User: The target is Phage major tail protein, TP901-1 family, from Mobiluncus, possibly just one domain of it.

Target sequence: MTRFIRRGITKIFFLKTVADPTKGPTRQEIKAGKDITCWPSEISGFTTSSNSVDVPDLCSKFPKKIPGAMSMDDSSMTMYEDLDSEEIETLFPENEEGYIYFMPKGDKPSSKSGELWKVQVASTSRNYTVDEDPATLVVNFTVTESPVKGLAIPPAE

Starting minibinder: SDSPEEEERYNDFLYIFLDRLEEAFGNGISLIAYLMTVNRSFDNGEDAEEAAERVIRAIRAAQ

The two are predicted to dock like this:
């Protein structure tokens, strides 16, 4: 099983507070967040293309139960359940709000590659295997605002 | 497990690849969405610029 962040530069944080998302997080806001770089084994979604789906005019008989095809905006992280799976569940309880902050080119203050995604935890689910089971936890996010990309990484302090 | 030399080669590959995508698309794409592609291309022994150009062509063809 391969980690999503194999090795090297890329960092991922979960931030509780970002005072001005259009300017990106401050160094203090990053320090107050949680480094989750090594938690995902897989990330899905977090794309820049429009995922709007024209809803058919079936307002009376097709509730939001149409699986997959009508949930085009959802994003997720599949995370290893390490020895302390409580930490993942503590950080991502259902309805928890915050920001996923990606630094694909690393935490380098001269870089303008930061991506800030406002999210709410929609659900979590567990997957078990029968083998040498690193059980996984899938955290499903709703992306609640348009992401901000091209953010300058703040100065180190 | 990677040696320090392999880690440095991976980091160089990643910077070259992502720099090319940023040059081609600016803020129009999410770079994190292509990290698995970076990893696969590196493991296959591809040249970073050639791999990025192939991906750029595929993205443009899908648009």
């Amino acid at each position: 099983m391969t980690r999503f962040i194999r090795r090297g530069i890329t960092k991922i944080f979960f931030l509780k507070t970002v005072a001005d998302p259009t300017k990106g997080p401050t160094r203090q806001e990053i320090k107050a967040g949680k480094d989750i770089t090594c938690w995902p084994s897989e990330i899905s979604g977090f794309t820049t293309s429009s995922n709007s789906v024209d809803v058919p005019d079936l307002c009376s008989k097709f509730p939001k139960k149409i699986p997959g095809a009508m949930s085009m905006d959802d994003s997720s992280m599949t995370m290893y359940e390490d020895l302390d799976s409580e930490e993942i569940e503590t950080l991502f309880p259902e309805n928890e709000e915050g920001y996923i902050y990606f630094m694909p080119k690393g935490d380098k203050p001269s870089s303008k590659s930061g991506e800030l995604w406002k999210v709410q935890v929609a659900s979590t689910s567990r997957n078990y295997t029968v083998d040498e089971d690193p059980a996984t936890l899938v955290v499903n996010f709703t992306v609640t605002e348009s992401p901000v990309k091209g953010l300058a990484i703040p100065p180190a302090e | 497990s990677d040696s320090p030399e392999e880690e440095e080669r991976y980091n160089d590959f990643l910077y070259i690849f992502l720099d090319r995508l940023e040059e081609a698309f600016g803020n129009g794409i999410s770079l994190i969405a292509y990290l698995m592609t970076v990893n696969r291309s590196f493991d296959n022994g591809e040249d970073a610029e050639e791999a990025a150009e192939r991906v750029i062509r595929a993205i443009r063809a899908a648009q």

Expert: Every structure and binding outcome here is a prediction from a modeled interface, not a measurement.

User: The first step is N27T, in a binder loop. N27 makes a backbone hydrogen bond to the target's K149. What happens?

Expert: The replacement is predicted to be harmless, with no gain, so the parent sequence, the best design so far, stays. T27 only grazes the target's K149 and G150, suggesting that the bond is dispensable.

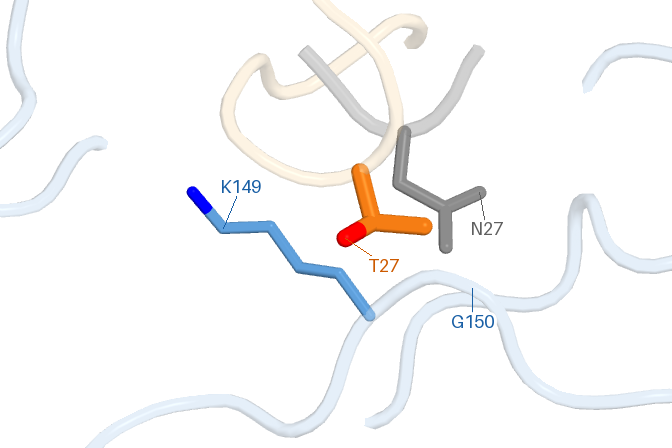
N27T beside target K149 and G150, with the old side chain gray, the new one orange and target residues blue. Only one of the repeated predictions is pictured each time, with dashes for its possible hydrogen bonds; the description keeps to bonds found in a majority of the models.

User: What about A33I? This loop alanine only brushes the target's F46.

Expert: It ranks about level and is not kept. I33 rests against F46, while binder E22 loses its packing with target K105. The added hydrophobic contact apparently brings no net benefit.

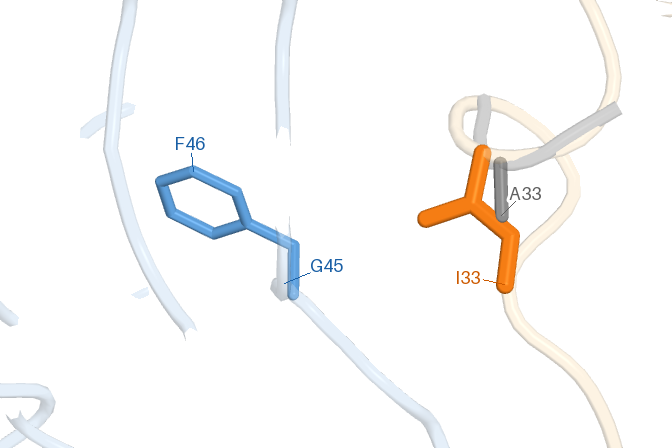
A33I with target G45 and F46.

User: In the binder's first helix, L18 lies against target P104 and K105. How does L18I fare?

Expert: It is predicted to impair binding and is dropped. I18 keeps K105 but loses P104, and several other contacts shift. Isoleucine branches closer to the backbone, which may leave it unable to reach the proline ring.

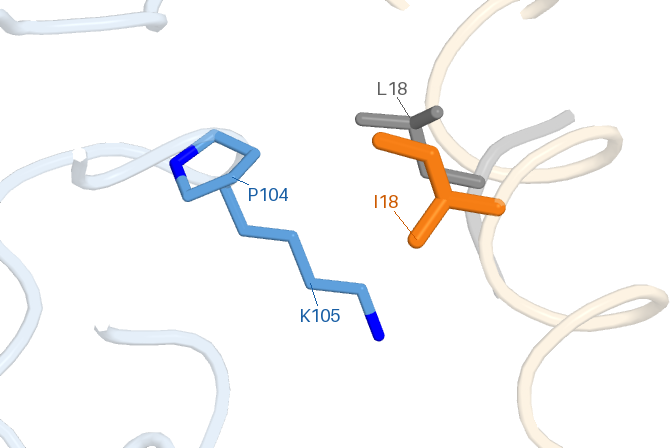
L18I with target P104 and K105.

User: And M36Q, in the second helix, where methionine contacts the target's F4?

Expert: Predicted binding is about the same, so M36 remains. Q36 makes only glancing contact with target F4 and E42, which suggests that the methionine's packing contributes little.

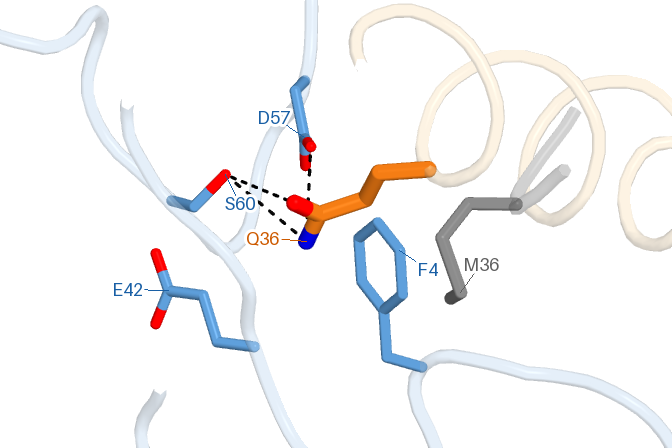
M36Q with target F4, E42, D57 and S60.

User: Further along that helix, F42 leans on the target's R6. What does F42Y do?

Expert: It is predicted to be neutral, and the parent sequence stands. Y42 hardly meets R6, so close contact from this ring may not be essential.

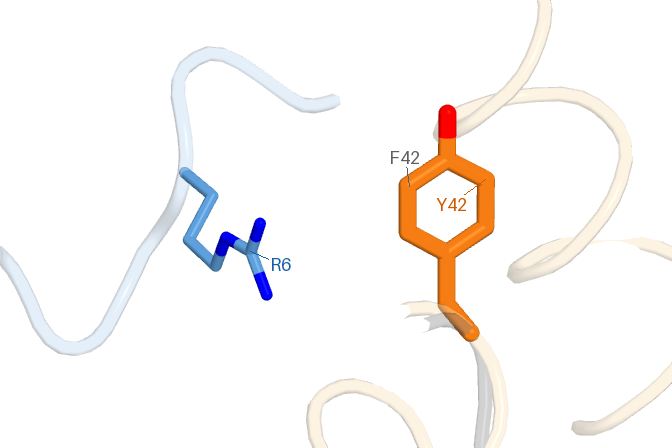
F42Y near target R6, with the old binder laid onto the new pose.

User: Next is Y15L, in the first helix. Y15 touches target I9, K105 and K108, hydrogen bonding to K108 and the backbone of K105.

Expert: Y15L is predicted to improve binding and enters the parent sequence. L15 retains I9 and K105, giving up K108 and both hydrogen bonds. A compact aliphatic group probably fits better between the isoleucine and the lysine's hydrocarbon stem, and hydrogen bonds that compete with water can be worth little.

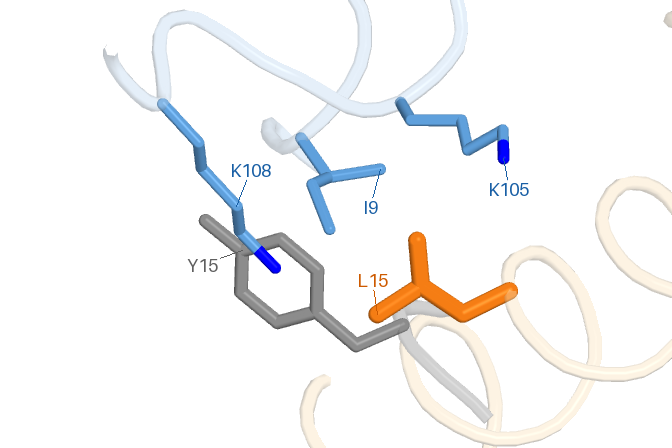
Y15L with target I9, K105 and K108.

User: In this new parent sequence, Y10 of the first helix has no consistent target contact. What about Y10V?

Expert: It ranks lower, so Y10 stays. V10 touches target R7, while binder L35 loses target I5. The contacts offer no clear explanation, though valine's poor suitability for helices could play a part.

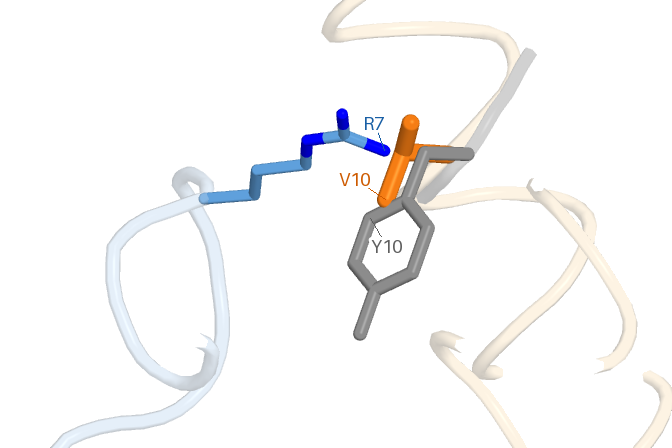
Y10V with target R7.

User: Binder M36 still sits against target F4. How does M36N compare?

Expert: It is predicted to be harmless, but no better, and is not adopted. N36 also contacts F4. With both amides tolerated, this position seems not to need a hydrophobic side chain.

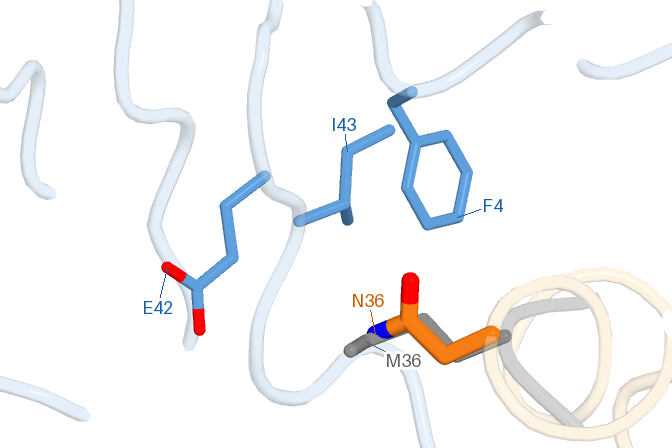
M36N with target F4, E42 and I43.

User: Loop residue I32 nestles against target F102, P104 and E115, with a backbone hydrogen bond to E115. What does I32L do?

Expert: It is predicted to bind worse and is discarded. L32 keeps F102 but trades P104 and E115, including the bond, for target I43 and F46. Isoleucine's shape probably holds the loop where its backbone can reach the glutamate.

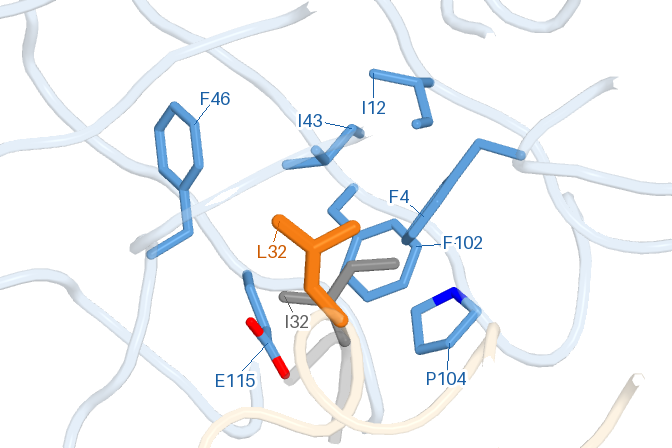
I32L amid target residues including I43, F46, F102, P104 and E115.

User: What about L15W? The binder's leucine contacts target I9 and K105.

Expert: This replacement is predicted to be harmful, so L15 stays. W15 touches the same residues, while binder L35 loses target I5. Since tyrosine also ranks below leucine, bulky rings may fit this site poorly.

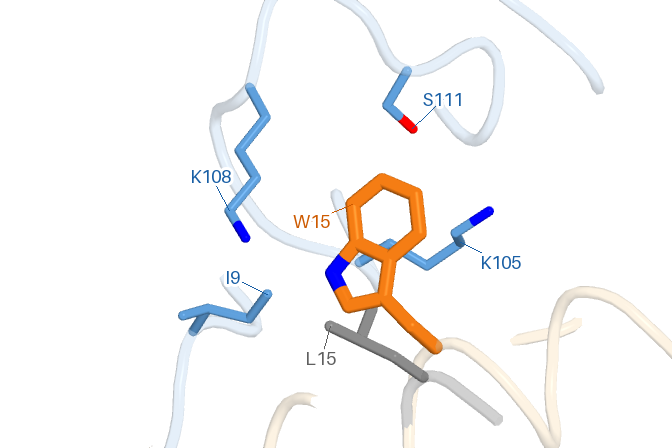
L15W with target I9, K105, K108 and S111.

User: Loop residue L31 rests on target P104, and its backbone bonds to target E115. How does L31A do?

Expert: It ranks lower and is set aside. A31 preserves both interactions, although binder L35 loses target I5. A methyl group presumably covers less of the proline's nonpolar surface.

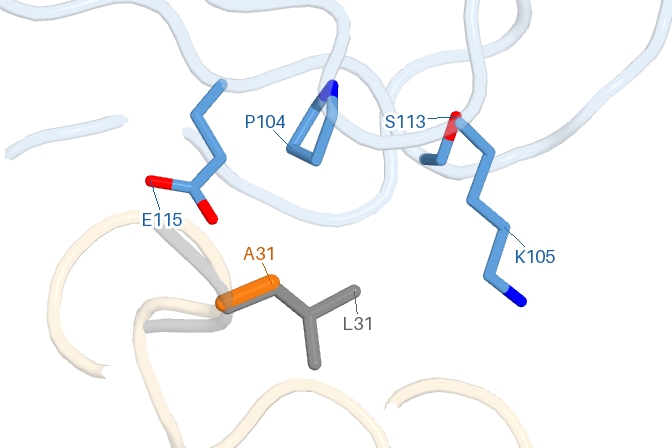
L31A with target P104, K105, S113 and E115.

User: Its neighbor S30 hydrogen bonds to target E115 and the backbone of target F46. What happens with S30Q?

Expert: S30Q is predicted to impair binding, leaving the parent sequence unchanged. Q30 keeps the F46 bond but loses E115, and binder N27 loses its bond to target K149. Serine's short hydroxyl side chain seems better sized to bridge the two partners.

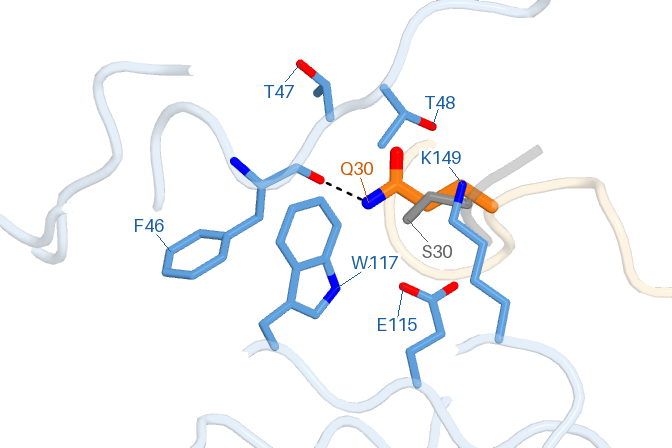
S30Q amid target residues including F46, E115, W117 and K149.

User: And L31Y, replacing the leucine that touches target P104 and bonds through its backbone to E115?

Expert: It is predicted to bind worse and is not kept. Y31 maintains both interactions, but binder I32 loses its own backbone bond to E115. The ring may nudge the loop out of position. Taken with alanine, this suggests a need for leucine's intermediate size.

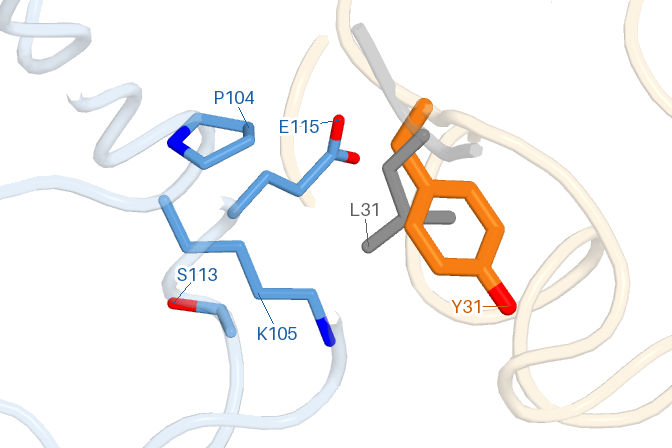
L31Y with target P104, K105, S113 and E115.

User: What about A33G? In the parent sequence, the alanine lightly touches target F46 and T47.

Expert: It ranks higher and is carried forward. G33 only skims target G45, F46 and T47, but binder S30 now meets target W117, while binder M36 leaves target F4. Because the larger isoleucine is tolerated, simple crowding is an unlikely explanation. Glycine's backbone freedom may instead let the loop settle better.

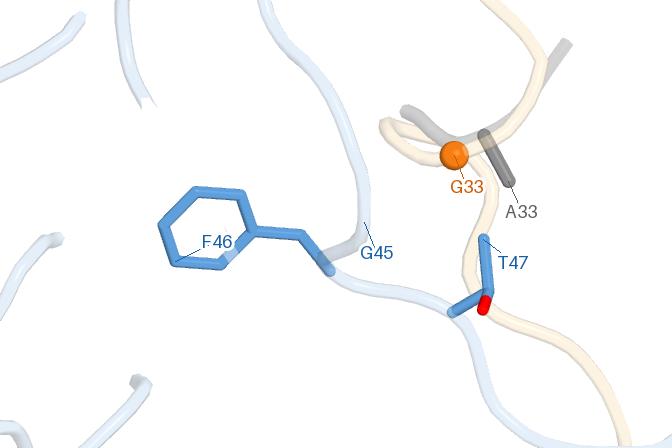
A33G with target G45, F46 and T47.

User: Binder L18 still contacts target P104 and K105. What does L18Y do?

Expert: Predicted binding is essentially unchanged, so leucine remains. Y18 reaches both residues. Set beside isoleucine's loss of P104, this suggests that reaching the proline matters more than being aliphatic or aromatic.

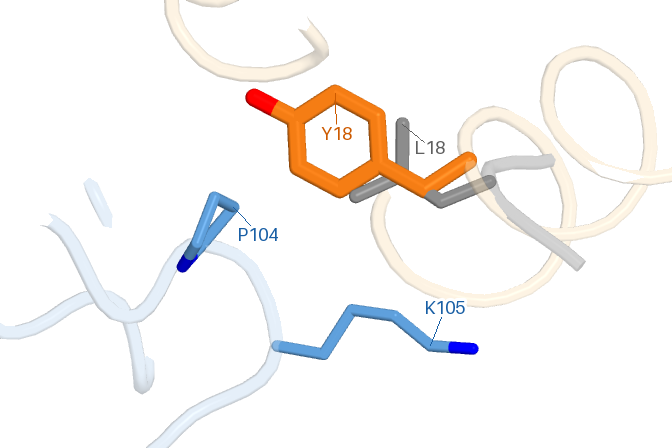
L18Y with target P104 and K105.

User: How about L31R? The leucine again has its contact with target P104 and its backbone bond to E115.

Expert: It is predicted to bind far worse and is rejected. R31 keeps the backbone bond and adds a salt bridge to E115, but loses P104. Binder I32 also loses its packing and bond with E115. The charge pair likely cannot repay the lost hydrophobic fit and disturbed loop.

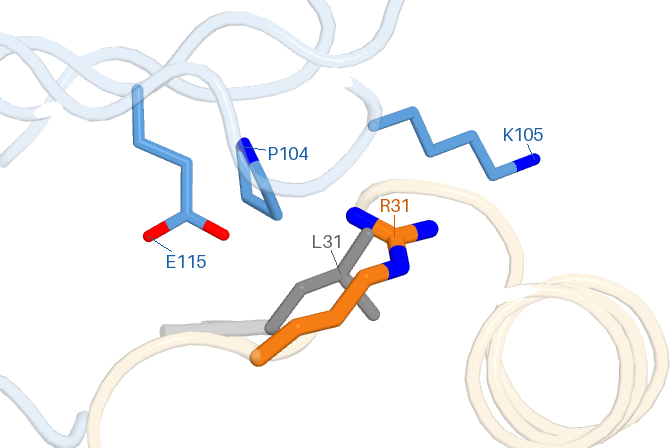
L31R with target P104, K105 and E115.

User: In the second helix, N39 lies against the target's R6. What does N39I do?

Expert: It is predicted to be helpful and joins the parent sequence. I39 keeps R6 and adds target I5. A nonpolar side chain plausibly suits that isoleucine and the arginine's hydrocarbon stem better than an amide does.

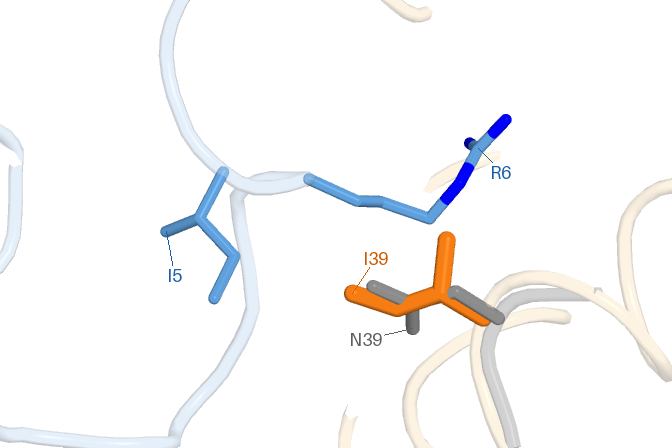
N39I with target I5 and R6.

User: Which design is best overall?

Expert: The one combining Y15L, A33G and N39I. It is predicted to bind far better than the starting design, and its interface is modeled with confidence.

Final sequence: SDSPEEEERYNDFLLIFLDRLEEAFGNGISLIGYLMTVIRSFDNGEDAEEAAERVIRAIRAAQ

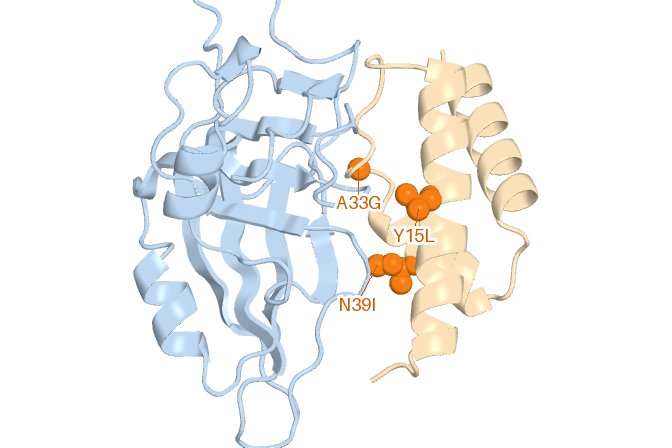
The whole final complex, with the target pale blue, the binder pale orange and side chains that differ from the start as orange spheres.

User: So what does this target want from a binder?

Expert: The predictions favor a closely fitted loop at binder positions 30 to 33. S30 bridges target E115 and the F46 backbone. L31 and I32 cover target P104, I32 also reaches F102, and both offer backbone bonds to E115. Glycine is favored at 33.

On the binder's helices, they favor leucine at 15 against target I9 and K105, leucine or tyrosine at 18 to reach P104, and isoleucine at 39 against I5 and R6. Salt bridges join binder D2 and D43 to target R6, and binder D19 and E22 to target K105, though no step tests their value. Binder positions 27, 36 and 42 tolerate the replacements tried.

The predictions argue against bulky rings at binder position 15, valine at 10, glutamine at 30, and swapping leucine and isoleucine at 18 or 32. At 31, they disfavor alanine, tyrosine and especially arginine, even with a target glutamate within reach.